Student: Which surface of the target does this nanobody cover?

Tutor: A patch of loops and strands on a RidA family protein from Gemmatimonadetes. The structures here are predicted, and every verdict on binding is computed from them, not measured.

Student: The target sequence is: MAEMMHSVEYLGGRPNSPFSEAVRVGNVLYLAGKLGTVPGEGLVEGGIIPETQQTMRNIEDALERYGSSLDEVVKCTVFLADIADFGDMSRTYMEFFPNDRPARSALAVGGLVLNARVEIECIATVGLPGGDDGDGGS

The starting nanobody is: EVQLVESGGGLVQPGGSLTLSCAASGSTFGIFAMAWYRQAPGKKRELVAGILDDGEANYADSVKGRFTISRDNAKNSVYLQMNSLRAEDTAVYYCAVFRAMSSAGLHWGQGTLVTVSS

Folding the sequences together gives this model.
């Protein structure tokens, strides 16, 4: 019982990184923020719309690696380099949540790494009660 | 305190190449991103290239295909290979480190001058 109440997994940590890619606490998965990068290619071109699309795809990929999906997302926080991008970001973001939409906060910040236009972090439910045999991600 | 030591700047002819290096020392735990910025006279400091701790990199449009950023996490070092240099690449180049996704944890080096001239 006590071990289940303190079930915490730190996932996708990299050497020398100040944070994990995700932390699983019981049935809840807390993702670090994602940018609109493509592995080996950097940020997608074209500004806020393609960056939001790719950011959401990167979130979906991370959720799937850790046993969840966009349908299990309950909260997202959106950080914008420029608040003028909010409308285009929001419309693009909503395409990924065609059914129930998670809670959301969105705000402008003083700047993002790589000169990104957007960063999104999400929290999701995860896992099946007793059904997962520990094929968790790395 | 983190200290950043840049090297490799100098005078080079158009079409030439330089390699910039920057080593972080001191309080180096948690360096998430490293980057090169540059500032030409009369202009704002601008990102040239940035690289995350997993090797993902991004470049300013003006340097894509000519510059390559790389990092060695064991040495807390970042490198900028600059090829096909042009006069408009003349600037003071600054190393930067980030400990967060935002600029709130940004720390700058003192800069190294690159001059591209005949």
């Amino acid at each position: 019982m006590a071990e289940m109440m303190h079930s915490v997994e730190y996932l996708g940590g990299r050497p020398n990184s100040p944070f994990s890619e995700a932390v699983r606490v019981g049935n809840v998965l807390y993702l670090a923020g994602k940018l609109g990068t493509v592995p080996g290619e950097g940020l997608v071109e074209g500004g806020i719309i393609p960056e939001t699309q790719q950011t959401m795809r990167n979130i979906e990929d991370a959720l799937e690696r850790y046993g969840s999906s966009l349908d299990e997302v309950v909260k997202c926080t959106v950080f914008l380099a420029d608040i003028a991008d909010f409308g285009d970001m929001s419309r693009t973001y909503m395409e990924f949540f065609p059914n129930d939409r998670p809670a959301r906060s969105a705000l402008a910040v003083g700047g993002l790494v790589l000169n990104a236009r957007v960063e999104i972090e999400c929290i999701a439910t995860v896992g099946l009660p007793g059904g997962d045999d520990g094929d968790g991600g790395s | 305190e983190v200290q950043l030591v840049e090297s490799g700047g100098g005078l080079v002819q158009p079409g030439g190449s330089l390699t910039l290096s920057c080593a972080a020392s001191g309080s180096t735990f948690g360096i998430f991103a490293m980057a090169w910025y540059r500032q030409a006279p009369g202009k704002k400091r601008e990102l040239v290239a940035g690289i995350l701790d997993d090797g993902e990199a991004n470049y300013a449009d003006s340097v894509k295909g000519r510059f390559t950023i790389s990092r060695d996490n064991a040495k807390n070092s970042v490198y900028l290979q600059m090829n096909s240099l042009r006069a408009e690449d003349t600037a003071v180049y600054y190393c930067a480190v980030f400990r967060a996704m935002s600029s709130a944890g940004l720390h700058w080096g003192q800069g190294t001058l690159v001059t591209v001239s005949s």

In the binder's CDR3, R99 grazes target P18, and A100 grazes target V113. Should I expect R99→T + A100→V to leave binding intact, or change it?

Tutor: Change it, much for the worse: no reliable pose is predicted. Such light contacts don't explain that, and neither edit can be blamed alone.

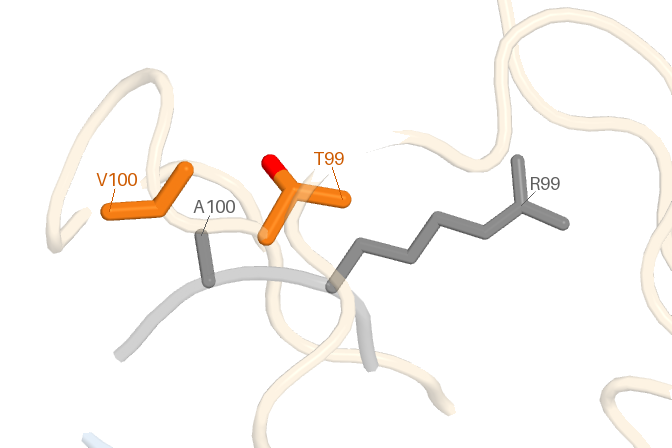
R99→T + A100→V, with old side chains gray and new ones orange; target residues, blue in close-ups, are too distant to appear. Dashes in these pictures mark polar contacts in a single prediction; the text counts only contacts that most of the models share.

Student: D53 in CDR2 forms a salt bridge with target R14. Is binding preserved, improved, or reduced following D53→W?

Tutor: Sharply reduced, the prediction says, with no convincing placement. Tryptophan adds bulk and removes a charge that probably anchors this loop.

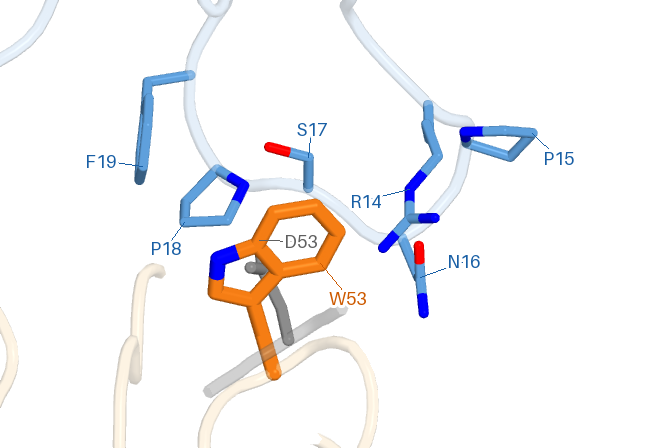
D53→W beside target R14 through F19.

Student: Say we engineer the gentler D53→N at that salt bridge. Gain, loss, or no real change?

Tutor: A large predicted loss, with the pose uncertain. Asparagine is about aspartate's size but neutral, which points to the charge.

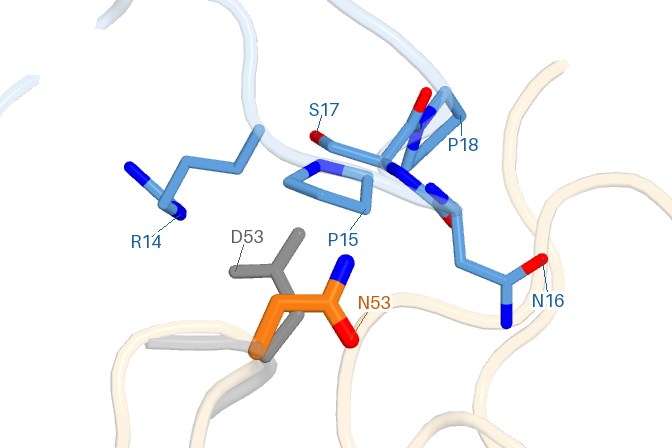
D53→N overlaid on the incumbent's pose, with target R14 through P18.

Student: D54 in CDR2 also lies against target R14 and pairs with its charge, while binder R99 brushes target P18. Should D54→S + R99→N change binding?

Tutor: Yes, it is predicted to be far worse, with no dependable pose. Losing the second salt bridge may contribute, but the two edits are confounded.

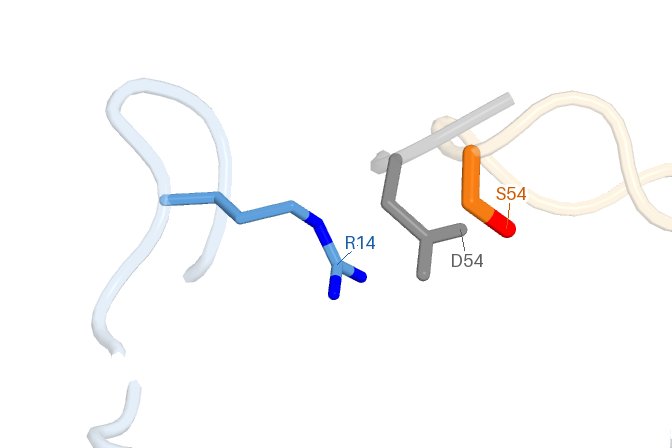
D54→S near target R14.

Student: D53→S + S103→G replaces the binder's D53 bridge to target R14 and a faint CDR3 contact with target G110 and G111. Is binding preserved?

Tutor: Predicted binding is greatly reduced, and the complex is uncertain. Given the other D53 variants, the missing charge could suffice; the glycine's share is unknown.

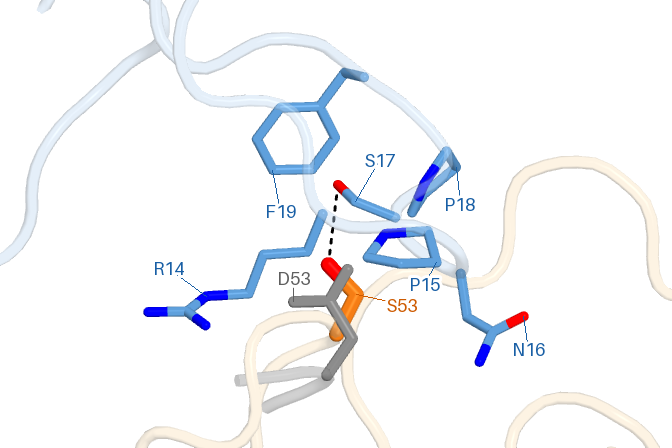
D53→S alongside target R14 through F19.

Student: G50 in CDR2 just reaches target L114. Gain or loss with G50→L?

Tutor: A heavy computed loss, without a settled pose. There may be no room for a large side chain here.

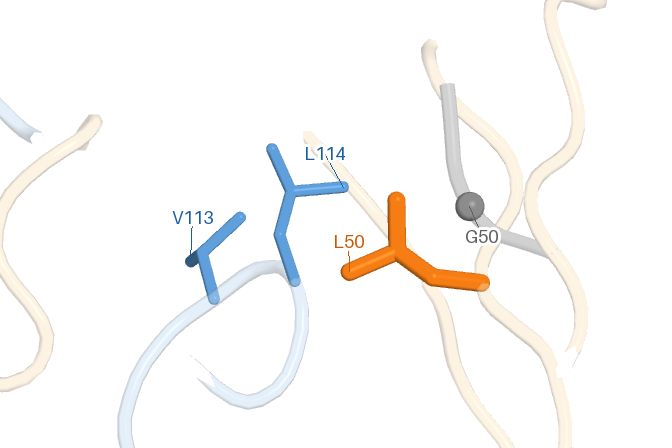
G50→L next to target V113 and L114.

Student: Would D54→W alone, replacing that binder residue's packing and salt bridge with target R14, leave binding intact?

Tutor: No, expect it to be much worse; no trustworthy pose emerges. Tryptophan can stack against arginine, but that apparently cannot substitute for a small acid here.

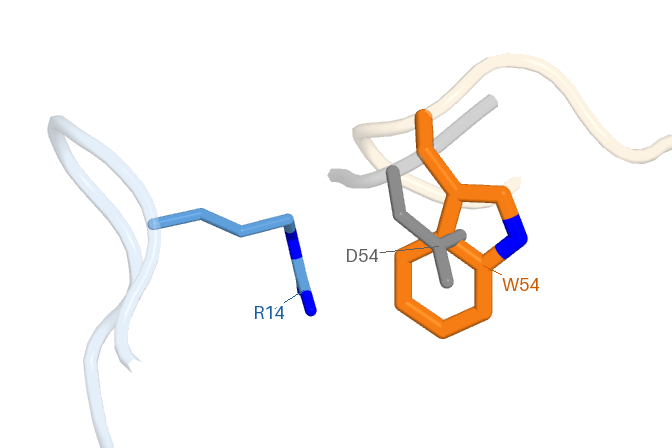
D54→W with target R14.

Student: F32 in CDR1 rests on target P18 and F19, and binder S103 skims target G110 and G111. Is binding preserved, improved, or reduced following F32→Y + S103→D?

Tutor: Preserved, as modelled, so the start remains the incumbent. Y32 keeps both contacts, presumably because the ring survives. D103 sits against both target glycines and forms a backbone hydrogen bond with G111, yet the pair brings no clear benefit.

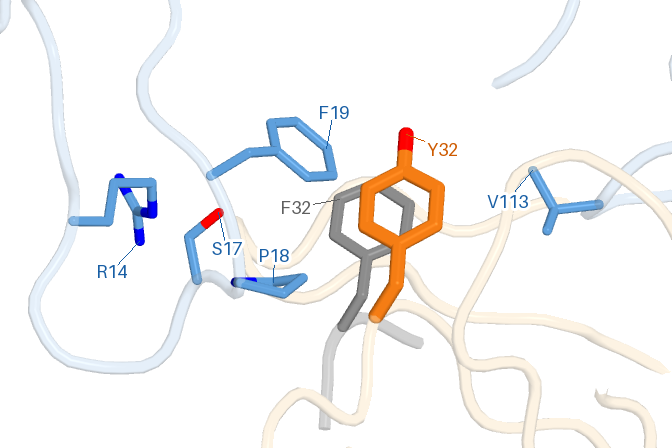
F32→Y near target P18, F19 and V113.

Student: Say F32→L replaces the binder's ring on target P18 and F19. Gain, loss, or no real change?

Tutor: A steep predicted loss, with no clear docking. Since the tyrosine variant holds up, this spot seems to need a flat aromatic face as well as hydrophobicity.

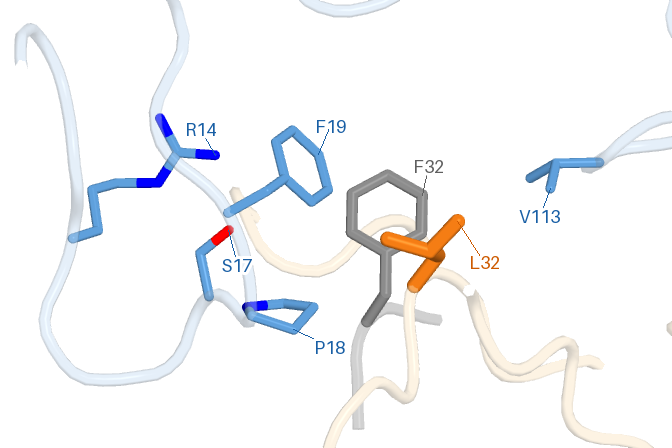
F32→L near target P18, F19 and V113.

Student: F29 in CDR1 lightly touches target N16, as binder G50 does target L114. Should F29→T + G50→D change binding?

Tutor: Yes, much for the worse in the prediction, which cannot place the binder reliably. Aspartate might crowd position 50 as leucine would, or losing F29 might unsettle CDR1.

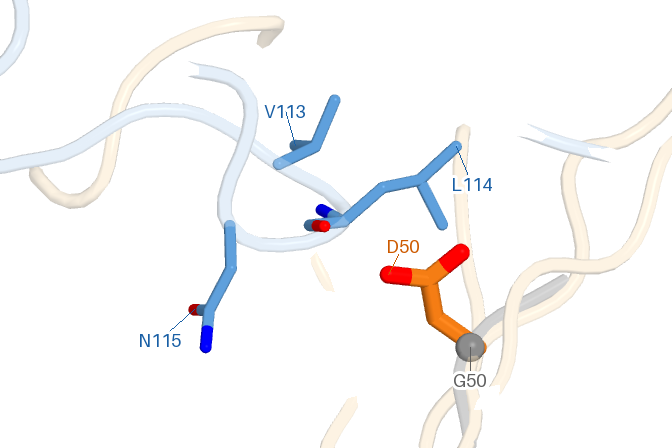
G50→D overlaid on the incumbent's pose, with target V113, L114 and N115.

Student: What happens to binding following D53→I, at the binder's salt bridge to target R14?

Tutor: It is strongly reduced in the model, leaving no credible pose. Isoleucine offers arginine neither charge nor side-chain hydrogen bonds, the likely problem.

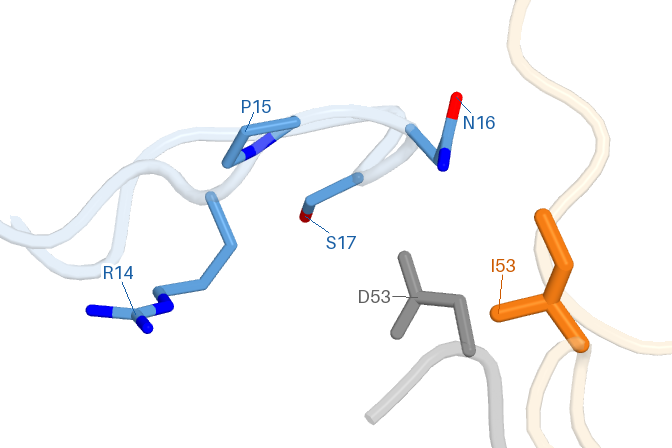
D53→I beside target R14 through S17.

Student: M101 in CDR3 nestles against target L35 and E119, and its backbone bonds to that of target V113. Gain or loss with M101→A?

Tutor: A large predicted loss, with the pose in doubt. Alanine could still make the backbone bond, so methionine's long, flexible side chain probably supplies essential packing.

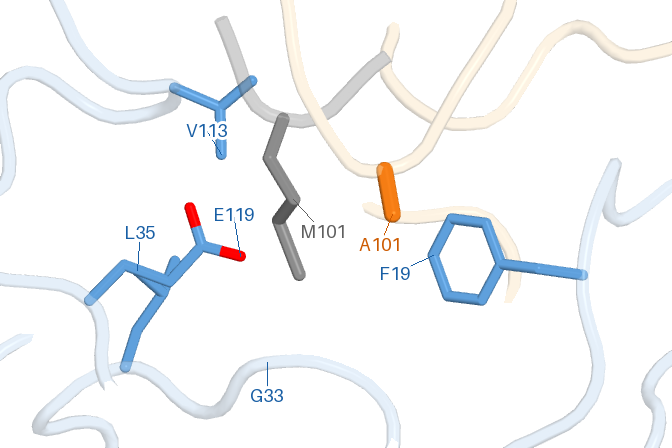
M101→A overlaid on the incumbent's pose, near target L35, V113 and E119.

Student: N58 in CDR2 contacts target L43 and L114 and hydrogen-bonds to their backbones; binder S103 skims target G110 and G111. Should N58→A + S103→T leave binding intact, or change it?

Tutor: Change it, for the better by prediction, and this variant becomes the incumbent. A58 still meets both leucines. T103 lies against target G111 and L112, bonding backbone to backbone with G111. Binder E56 now contacts target T37, and binder A57 gains a backbone bond with target L43. Alanine may let CDR2 settle closer while threonine adds packing, though this variant cannot divide the credit.

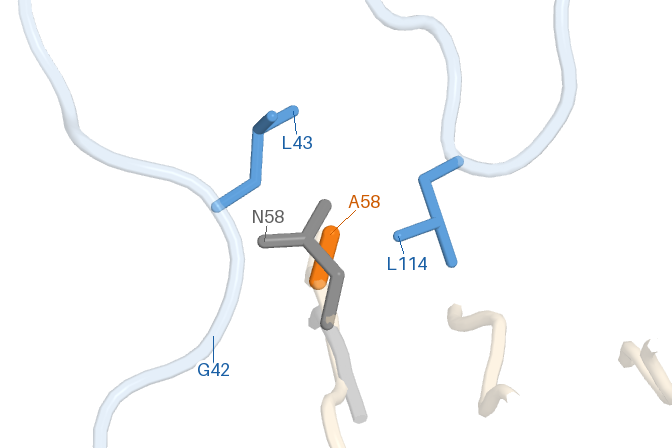
N58→A among target G42, L43 and L114.

Student: In this incumbent, binder D53 still pairs with target R14. Is binding preserved, improved, or reduced following D53→Q?

Tutor: Severely reduced, by prediction, with no firm pose. Glutamine is polar but neutral, so the lost charge again looks responsible.

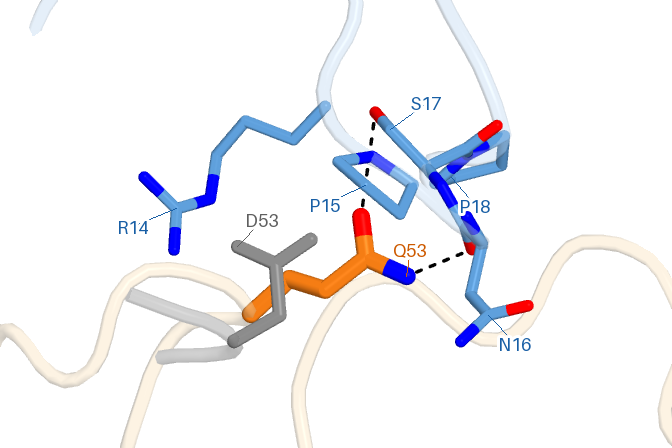
D53→Q beside target R14 through P18.

Student: Binder A100 only grazes target V113. Say we engineer A100→G: gain, loss, or no real change?

Tutor: A predicted gain, and the edit joins the incumbent. G100 merely brushes target F19 and V113, so contacts don't explain it. Perhaps glycine lets CDR3 bend more comfortably.

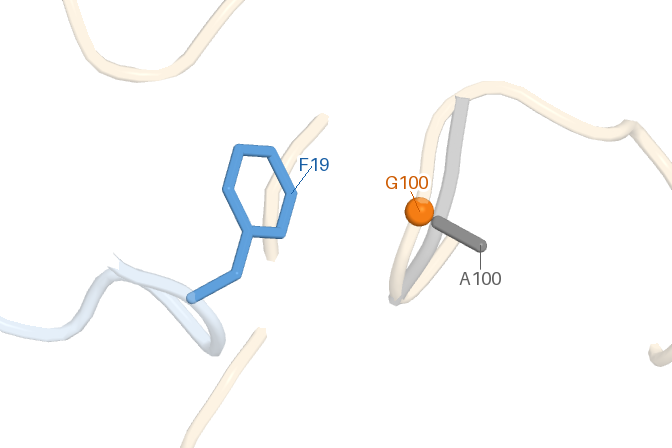
A100→G near target F19.

Student: E56 in CDR2 now lies against target T37, P39 and G42, hydrogen-bonding to the backbones of G40, E41 and G42. Should E56→S change binding?

Tutor: Yes, for the better as modelled, so it is carried forward. S56 keeps only the T37 contact and G40 bond, but binder A57 adds a backbone bond with target E41. A small, neutral residue may help the backbones pair beside that acidic residue.

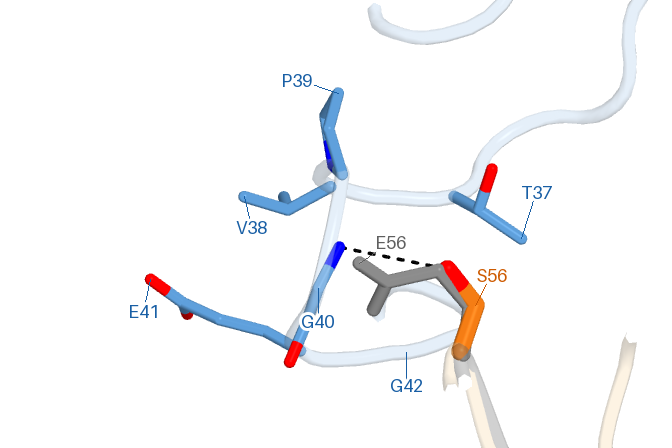
E56→S along target T37 through G42.

Student: Binder D54 now makes only glancing contact with target R14 and G40. Is binding preserved following D54→Y?

Tutor: It is reduced in the prediction, so the incumbent stays. Y54 leans on R14, but binder A57 loses its bond to target E41, and binder M101 its contact with target G33. The ring may nudge the binder out of position.

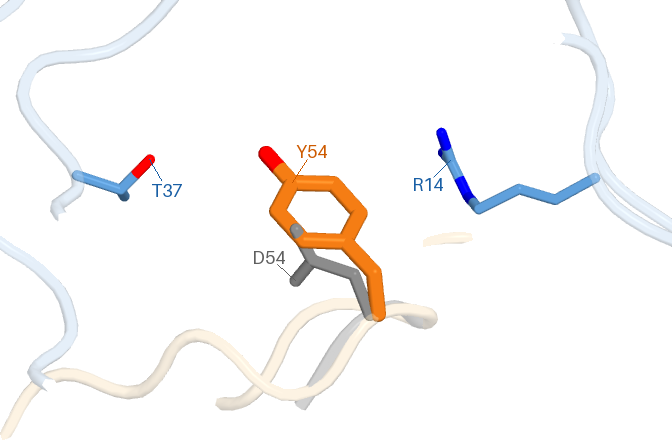
D54→Y with target R14 and T37.

Student: Binder T103 hydrogen-bonds to target G111's backbone through both backbone and side chain, and fits against G111, L112 and V113. Gain or loss with T103→S?

Tutor: A large computed loss. S103 retains only the backbone bond, and the contacts of binder A57 with target E41 and binder M101 with target G33 disappear. Serine lacks just a methyl group, so that methyl probably helps seat CDR3.

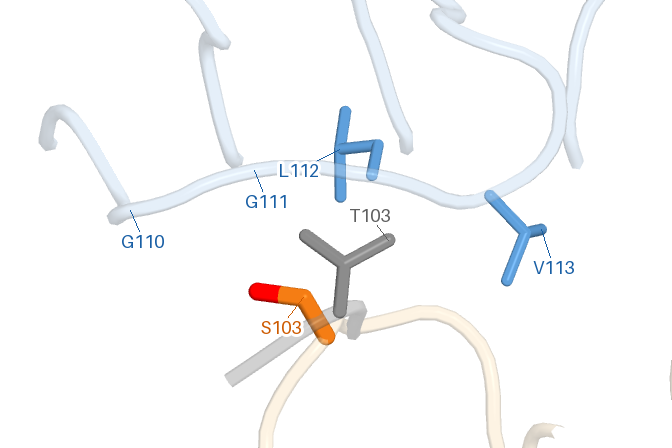
T103→S against target G110 through V113.

Student: Which design comes out best overall?

Tutor: The incumbent carrying E56→S + N58→A + A100→G + S103→T. It is predicted to bind far better than the start, with a confidently modelled interface.

Its sequence is: EVQLVESGGGLVQPGGSLTLSCAASGSTFGIFAMAWYRQAPGKKRELVAGILDDGSAAYADSVKGRFTISRDNAKNSVYLQMNSLRAEDTAVYYCAVFRGMSTAGLHWGQGTLVTVSS

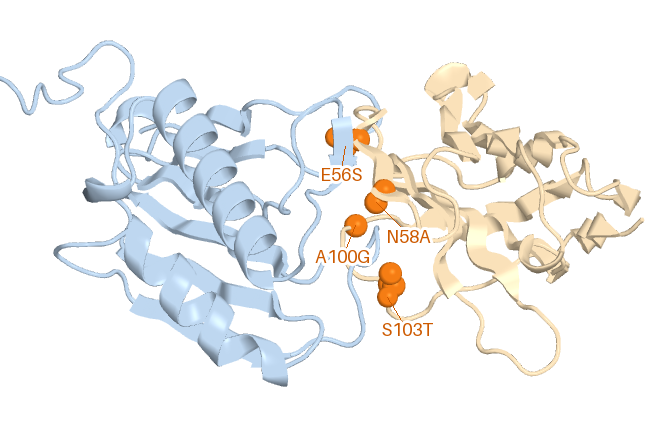
The whole complex, with the target pale blue, the binder pale orange and side chains that differ from the start as orange spheres.

Student: So what does this target want from a binder?

Tutor: The predictions favor hydrophobic cover for target V113, from binder A33 and F98, and for target L114, from binder L47, L52 and A58. Around that, they favor aspartate at binder position 53 for target R14, an aromatic ring at 32 for target P18 and F19, methionine at 101 reaching target L35, and threonine at 103 against target G111 through V113. Binder K64 pairs with target E45, though no variant tests it.

Small binder residues are favored at 56 and perhaps 58, where A57 pairs with the backbone of target E41 and L43, as is glycine at 50 and 100. In the binder, avoid neutralizing D53, putting bulk at 50 or 54, removing the ring at 32, or trimming M101 or T103.